# Reading a Nanobody Interface: Greasy Contacts Beside Positive Charge

## The site and the starting interface

This target asks a binder to solve two chemical problems at once. Its surface offers exposed aromatic and aliphatic side chains, which favor nonpolar partners, but positively charged lysine and arginine side chains stand close by. A good binder must cover the greasy surface without leaving charges poorly matched.

The target was a fungal polysaccharide biosynthesis domain-containing protein, and the sequence used may be only one domain of it. The binder was a nanobody, a single antibody domain that reaches its target mainly through three loops, CDR1, CDR2 and CDR3. No laboratory measurement stands behind this account: the structures and the effects on binding are all model predictions. Residues are numbered sequentially along each chain shown, not by an antibody numbering scheme.

Target sequence: MHHAETYFKLISSFDASKLRLTNIDDEILKDFEENFPEIDVLHLDEKHFKTPEAKEKWRVWINKYEKRVNEFNFGSLIRTDARDDYTEQNTMFGVRMQFYAIEIARNKKGLNDAVRKQ

Starting nanobody sequence: EVQLVESGGGLVQPGGSLRLSCAASGRTFSSYEMAWFRQAPGQEREFVAGINVVLGSPLYADSVRGRFTNSRDNSKNTLYLQMNSLRAEDTAVYYCAARDLIDYSDDPPPSSYNYWGQGTLVTVSS

Folding the sequences together gives this model.
Amino acid sequence: MHHAETYFKLISSFDASKLRLTNIDDEILKDFEENFPEIDVLHLDEKHFKTPEAKEKWRVWINKYEKRVNEFNFGSLIRTDARDDYTEQNTMFGVRMQFYAIEIARNKKGLNDAVRKQ
Amino acid sequence: EVQLVESGGGLVQPGGSLRLSCAASGRTFSSYEMAWFRQAPGQEREFVAGINVVLGSPLYADSVRGRFTNSRDNSKNTLYLQMNSLRAEDTAVYYCAARDLIDYSDDPPPSSYNYWGQGTLVTVSS
């Protein structure tokens, strides 16, 4: 929960499109979009994350980053809908590389502007 | 991959206490979800204690709630099970289990855990 609280304060307080989440955000984003074109990052569908087939596809993809991203496979909380806060109904449990892929894409597309407090 | 070693089992009288330990080695402790299971003679392996990784709250089987406490020490990569007010029906081999966090689900069957210790026997008898 601590990581999610810190991250949410950042995207709600600052221009999220200017945040860098890793040293290789551009590479992660390109790789994610090439391998997971079925995922709508505005509103996640759990079938693309929680079925046995999805988990295996994600496991292979995540493991490519083991030597490149610190804490690549730690647990992370991921908002299901980019327009809402970390509420119980808007939170999915995932892995850190999934969090990075989704949130880098959300930030690049301006989707996190919906939670910004201006 | 993670290796798990349970310890602390033994013979204890009803009403007594034991503390089990599960030492984890190999990969980083924080990349796994861990739980305690037990298996009594002639029975299937059953869940004892774990954690809801979304809420951070402990989870217990109804049969042990209020008597057992699950805790962890991240600096020692060790999971503990404090067992108080032990009863004869608590007699079992106790197992520590782990799985990658990608495999986490709210109602996990034993089959979703990929790594198991060899177990430690707890016998509660007069």

In the starting model, binder residues Thr28 and Ser30 in CDR1 lay against target Phe74. Val53 and Val54 in CDR2 covered target Phe93. CDR3 did the most varied work: Leu101 touched both phenylalanines, Ile102 sat against target Lys55 and Val95, Tyr104 met Phe93, and Asp100 and Asp103 each formed a salt bridge with target Arg59.

Each candidate below was built from the best design so far, called the parent.

## The Ile102 contact and the far side of CDR3

The first candidate carried two mutations, valine 53 to aspartate in CDR2 and isoleucine 102 to leucine in CDR3. The model output was severely impaired binding to the target, so the parent stayed as it was. Val53 had covered Phe93, and Ile102 had rested on Lys55 and Val95; with both changed, the model could not place the binder reliably. Putting a negative charge against a phenylalanine probably hurt, but the pair cannot be separated.

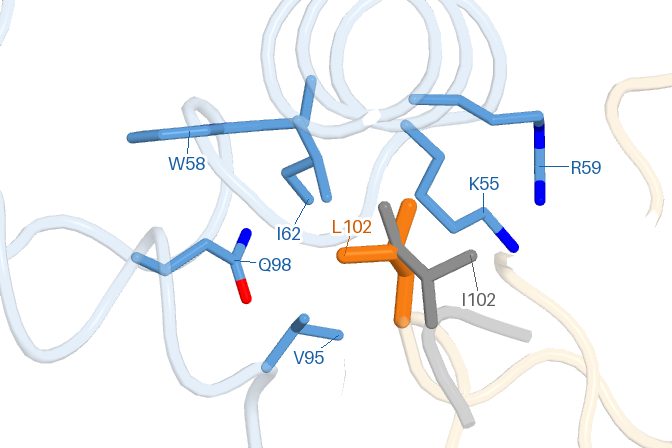
Isoleucine 102 to leucine, with the old side chain in gray, the new one in orange and target residues, including Lys55, Trp58, Arg59 and Val95, in blue. Here and below, any dashes link polar atoms that lie close in one sampled model; a bond that most other predictions lack is treated as absent in the text.

The next candidate changed proline 108 to tyrosine, in the later part of CDR3. In our computational screen, this mutation was predicted to strengthen binding, and it became the new parent. Neither the proline nor the tyrosine held a lasting contact with the target. The contacts therefore do not explain the gain; an indirect effect on the loop is possible, but unproven.

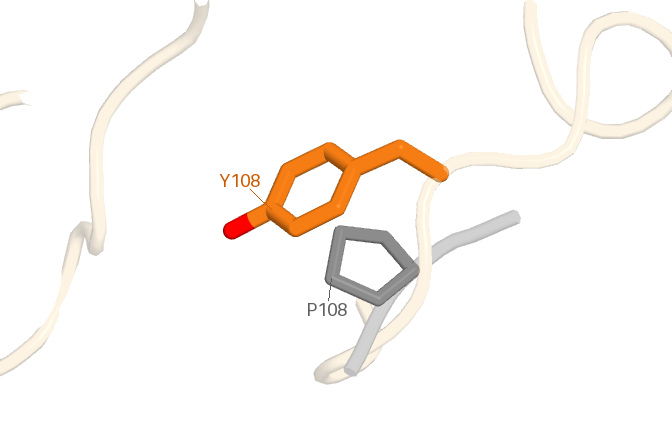
Proline 108 to tyrosine, with no target residue close enough to be drawn.

## CDR1 beside Phe74, and the center of CDR3

Serine 31 to threonine, in CDR1, was then paired with serine 57 to threonine, in CDR2. The affinity annotation was a decline from the parent, which was kept. Ser31 had touched target Phe74, and Thr31 reached both Phe74 and its neighbor Asn73. Position 57 met nothing on the target in either form. Elsewhere, however, binder Leu101 lost its contact with Phe74. That loss of nonpolar contact may account for the predicted decline, though neither mutation can be singled out.

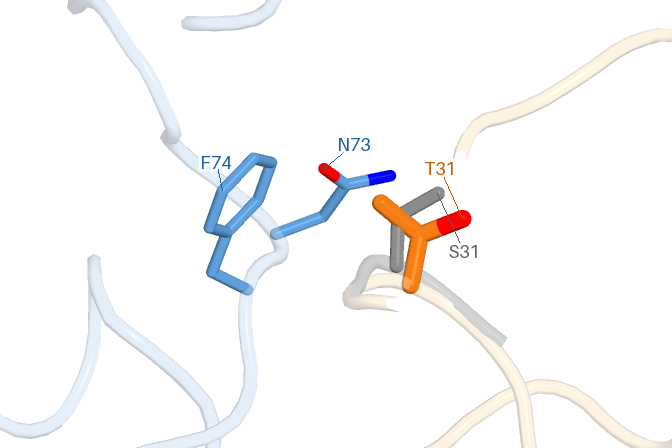
Serine 31 to threonine, beside target Asn73 and Phe74.

Another candidate combined isoleucine 102 to threonine with serine 105 to glycine, both in CDR3. The model output was severely impaired binding, and the parent was retained. Ile102 had lain against target Lys55, Arg59 and Val95, while Ser105 had only grazed Lys55. The variant had no dependable predicted placement. Threonine is smaller and more polar than isoleucine, so it probably suited this largely nonpolar contact less well, although the glycine may also have contributed.

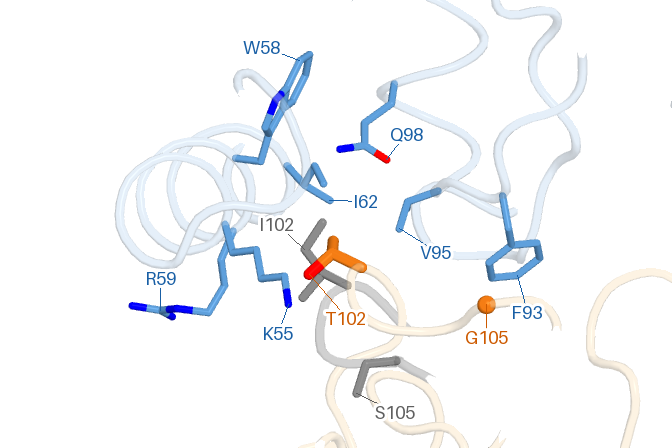
Isoleucine 102 to threonine and serine 105 to glycine, near target Lys55, Arg59, Phe93 and Val95.

Tyrosine 104 to phenylalanine removed a single hydroxyl group from CDR3. In the computational screen it was predicted to weaken binding, and the parent remained in place. Tyr104 had rested on target Phe93. Phe104 lost that contact, although its backbone formed a hydrogen bond to target Lys55, and binder Arg27 gained a salt bridge with target Glu66. The lost aromatic contact may have outweighed these gains; keeping an aromatic ring was evidently not enough to preserve it.

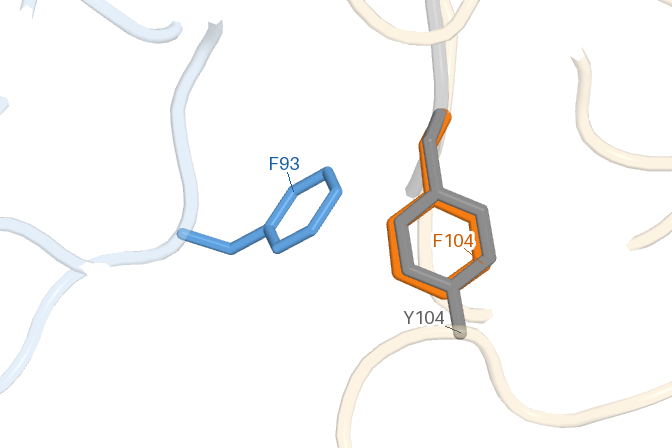
Tyrosine 104 to phenylalanine, beside target Phe93.

Serine 30 to aspartate in CDR1 and leucine 101 to tyrosine in CDR3 were tested together. The affinity annotation was a steep decline from the parent, which was not replaced. Ser30 had touched target Phe74, and Leu101 had bridged Phe74 and Phe93. Neither contact could be assigned with confidence in the variant. A charged aspartate is a poor match for a phenylalanine, and tyrosine is bulkier and more polar than leucine, so either change could have contributed to the predicted loss.

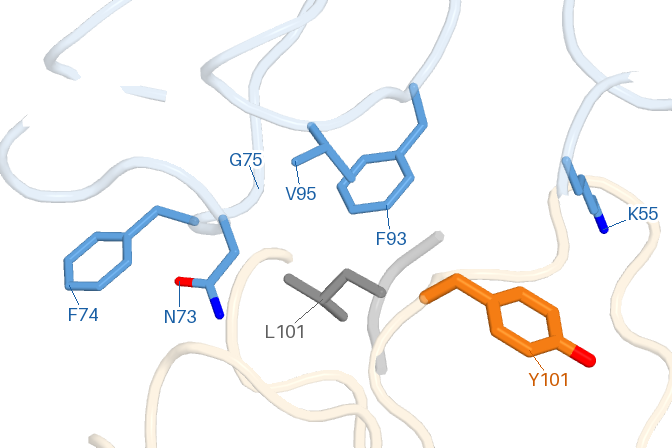
Leucine 101 to tyrosine, with the variant laid onto the earlier design's pose near target Phe74, Phe93 and Val95.

## Positions behind the contact surface, and CDR1 again

The next candidate joined leucine 55 to asparagine in CDR2 with tyrosine 113 to phenylalanine near the end of CDR3. The model output was improved binding to the target, and both mutations passed into the new parent. None of the four side chains, old or new, made a lasting contact with the target. The benefit therefore has no visible explanation at the interface, and the pair does not show which mutation mattered.

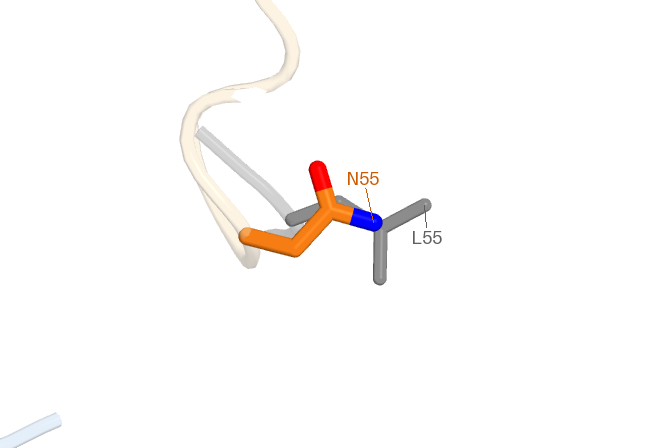
Leucine 55 to asparagine, with no target residue close enough to be drawn.

Serine 31 to leucine in CDR1 was combined with proline 58 to threonine in CDR2. In the computational screen, the pair was predicted to weaken binding greatly, and the parent was kept. Ser31 had touched target Asn73 and Phe74, while Pro58 had met nothing on the target. The model lost a trustworthy placement for the variant. Leucine is larger than serine and may have fitted poorly in this space, but the change at position 58 remains a possible cause.

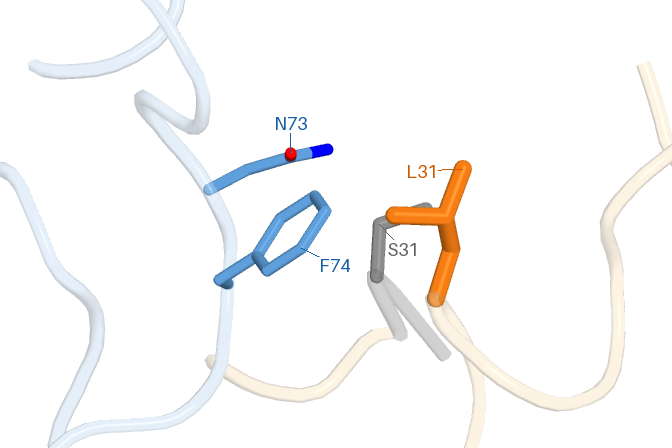
Serine 31 to leucine, beside target Asn73 and Phe74.

Serine 31 to glycine was then combined with isoleucine 102 to leucine. The affinity annotation was a decline from the parent, which stayed in place. Gly31 kept only slight contact with target Asn73 and Phe74. Leu102 still covered Trp58, Arg59, Ile62 and Val95, but lost the contact with Lys55 that Ile102 had made. The backbone hydrogen bond from Tyr104 to Lys55 also disappeared, while Arg27 gained a salt bridge with Glu66. The weakened contacts are consistent with the predicted decline, without assigning it to either mutation.

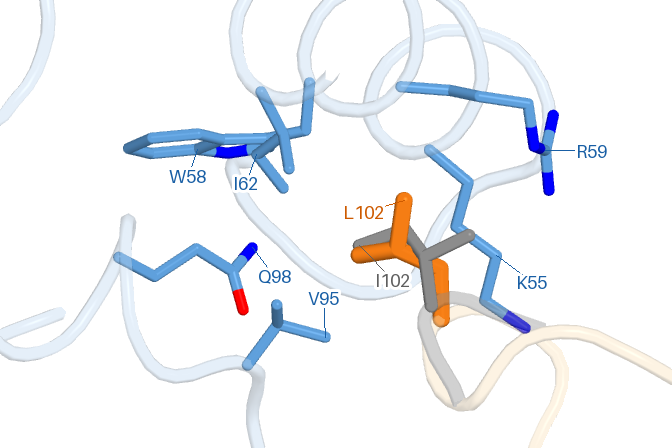
Isoleucine 102 to leucine, among target Lys55, Trp58, Arg59, Ile62 and Val95.

Two arginines entered together in the next candidate: serine 30 to arginine in CDR1 and serine 57 to arginine in CDR2. The model output was improved binding to the target, and this double mutant became the parent. Arg30 still lay against target Phe74, as Ser30 had. Position 57 remained out of contact, and Ser31 lost its touch on Asn73. The listed contacts do not explain the gain, nor do they divide it between the arginines.

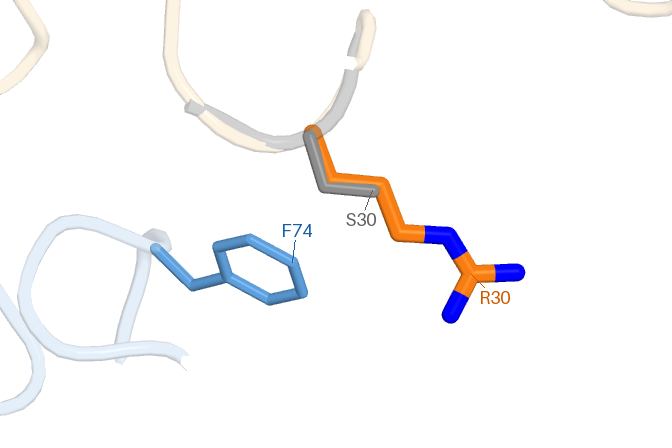
Serine 30 to arginine, beside target Phe74.

## Ile102 and the tip of CDR1

Isoleucine 102 to methionine was examined alone. In the computational screen it was predicted to weaken binding greatly, leaving the parent unchanged. Met102 touched the same target residues as Ile102: Lys55, Trp58, Arg59, Ile62 and Val95. Elsewhere, Arg30 gained a backbone-to-backbone hydrogen bond with Gly75, but Leu101 lost its contact with Phe74. Methionine is also nonpolar, but its longer, unbranched side chain may fill the site less well. A matching set of contacts did not guarantee an equal prediction.

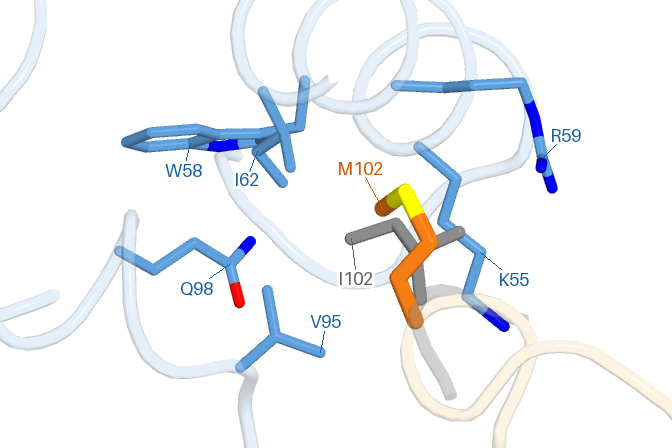
Isoleucine 102 to methionine, among target Lys55, Trp58, Arg59, Ile62 and Val95.

Arginine 30 to lysine and serine 31 to phenylalanine formed the next CDR1 pair. The affinity annotation was a steep decline from the parent, which was retained. Lys30 kept the contact with target Phe74, and Phe31 touched both Asn73 and Phe74, whereas Ser31 had touched only Phe74. Binder Thr28, however, lost its own contact with Phe74. The much larger side chain at position 31 may have disturbed its neighbors, but the contacts alone do not account for so large a predicted loss.

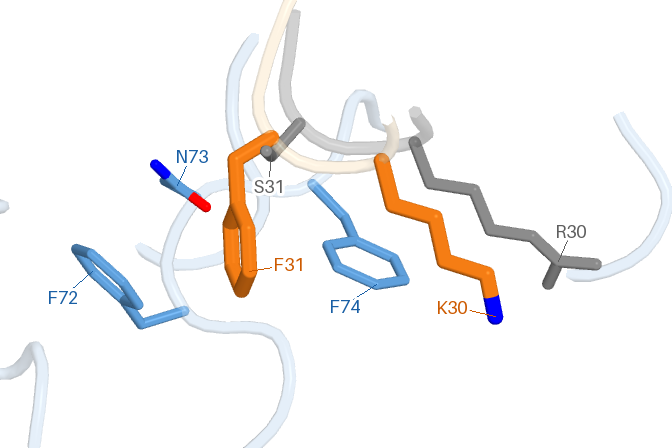
Arginine 30 to lysine and serine 31 to phenylalanine, near target Phe72, Asn73 and Phe74.

Isoleucine 102 to tyrosine was another single mutation. The model output was severely impaired binding, so the parent was kept. Ile102 had covered Lys55, Trp58, Arg59, Ile62 and Val95 on the target, but the tyrosine variant had no reliable predicted placement. A large aromatic ring with a polar hydroxyl group was probably a poor substitute for isoleucine's compact, wholly nonpolar side chain.

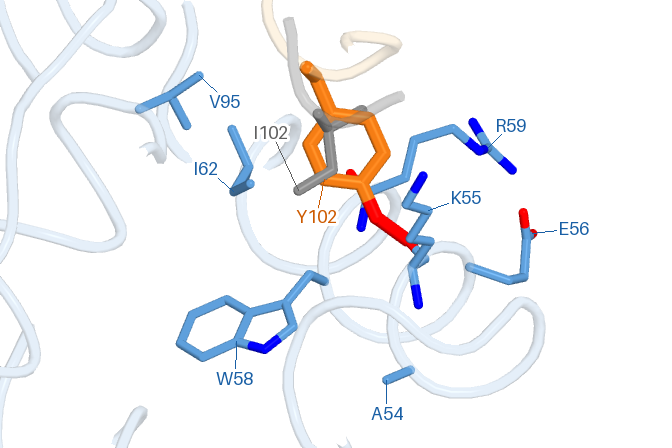
Isoleucine 102 to tyrosine, near target Lys55, Trp58, Arg59, Ile62 and Val95.

Arginine 27 to tyrosine changed the start of CDR1. In the computational screen it was predicted to weaken binding, and the parent was retained. Arg27 had made only slight contact with target Asn73, and Tyr27 made none that lasted. Arg30 gained a backbone-to-backbone hydrogen bond with Gly75 but came close to target Arg96, a like charge. Ser31 gained a hydrogen bond to Asn73, while Thr28 and Leu101 both lost contact with Phe74. Those nonpolar losses may have outweighed the new hydrogen bonds.

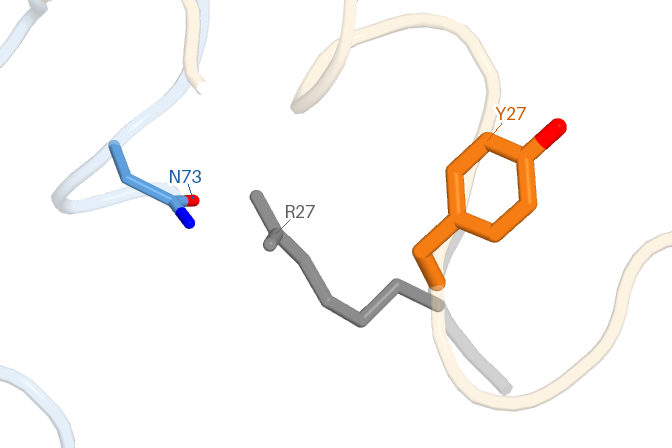
Arginine 27 to tyrosine, beside target Asn73.

Phenylalanine 29 to serine and arginine 30 to glycine came next, again in CDR1. The affinity annotation was no real departure from the parent, which therefore stayed. Position 29 had no lasting target contact before or after. Arg30 had rested on Phe74, whereas Gly30 only brushed Phe74 and Gly75; Ser31 regained contact with Asn73. That gain may have offset the weaker contact at position 30, but the combined result cannot show that either mutation was neutral by itself.

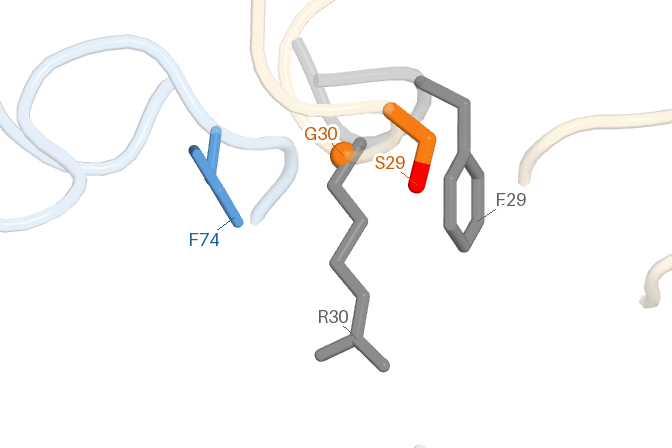
Phenylalanine 29 to serine and arginine 30 to glycine, near target Phe74.

## The acidic residues of CDR3 and their neighbor Leu101

Leucine 101 to arginine and aspartate 103 to histidine were introduced together. The model output was severely impaired binding, and the parent was kept. Leu101 had touched target Phe74 and Phe93, while Asp103 had formed a salt bridge with target Arg59. The variant had no dependable predicted placement. Replacing a nonpolar side chain with a charged one, and removing a negative charge opposite an arginine, both plausibly hurt, but their shares are unknown.

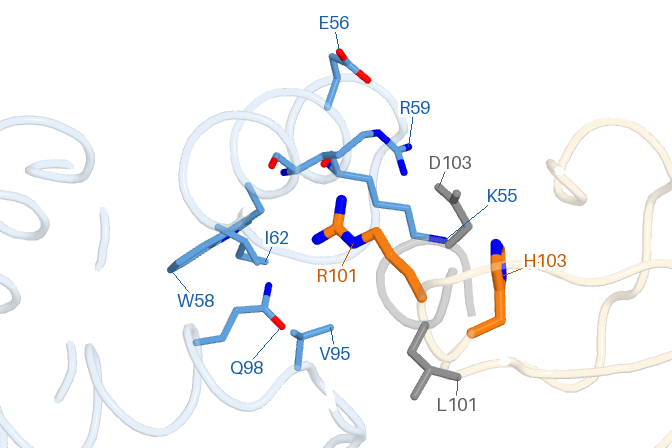
Leucine 101 to arginine and aspartate 103 to histidine, with the variant laid onto the earlier design's pose near target Lys55, Trp58, Arg59 and Val95.

Aspartate 100 to tryptophan tested the other acidic position alone. In the computational screen it was predicted to weaken binding greatly, and the parent was not replaced. Asp100 had formed a salt bridge with target Arg59; Trp100 merely grazed Asn73. Thr28 lost its contact with Phe74 and Ile102 its contact with Lys55, while Arg27 gained a salt bridge with Glu66. Tryptophan cannot supply aspartate's negative charge, which probably explains part of the predicted loss.

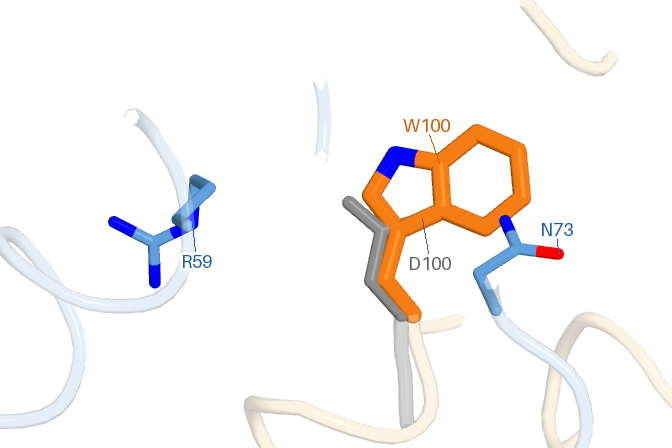
Aspartate 100 to tryptophan, near target Arg59 and Asn73.

## The final design

The best design overall was the parent carrying proline 108 to tyrosine, leucine 55 to asparagine, tyrosine 113 to phenylalanine, serine 30 to arginine and serine 57 to arginine. It was predicted to bind far better than the starting nanobody, with a confidently modelled interface.

Final nanobody sequence: EVQLVESGGGLVQPGGSLRLSCAASGRTFRSYEMAWFRQAPGQEREFVAGINVVNGRPLYADSVRGRFTNSRDNSKNTLYLQMNSLRAEDTAVYYCAARDLIDYSDDYPPSSFNYWGQGTLVTVSS

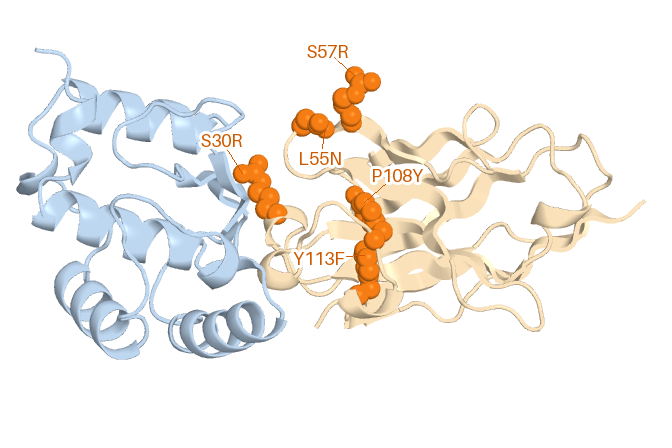
The whole final complex, with the target in pale blue, the binder in pale orange and the side chains that differ from the start shown as orange spheres.

## What this target wants from a binder

The predictions favor a nonpolar CDR3 center flanked by negative charge. Position 102 gave the clearest lesson: isoleucine was preferred, and methionine and tyrosine each caused a large predicted loss on their own. Leucine and threonine also fared poorly, though always with a second mutation. Leu101 appears to suit the space between target Phe74 and Phe93, but its replacements were likewise tested only in pairs.

Aspartate is favored at position 100, where it faces target Arg59. Asp103 makes the same kind of salt bridge, but its own importance was not isolated. Tyrosine is favored over phenylalanine at position 104. In CDR2, Val53 and Val54 offer nonpolar cover for Phe93; an aspartate at position 53 appeared only in a poorly ranked pair, and position 54 was not tested.

In CDR1, the predictions favor arginine over tyrosine at position 27 and a small serine at position 31, although every replacement of Ser31 had a companion mutation. Arg30 belonged to a favorable pair, yet a later pair that removed it was predicted to bind about equally well, so it looks useful rather than essential.

Finally, contact is not the whole story. Tyr108 helped in the predictions without touching the target, as did the pair Asn55 and Phe113. What the predictions advise against is placing charge on the phenylalanine surface, giving up the aspartate opposite Arg59, or assuming that any nonpolar side chain can replace Ile102.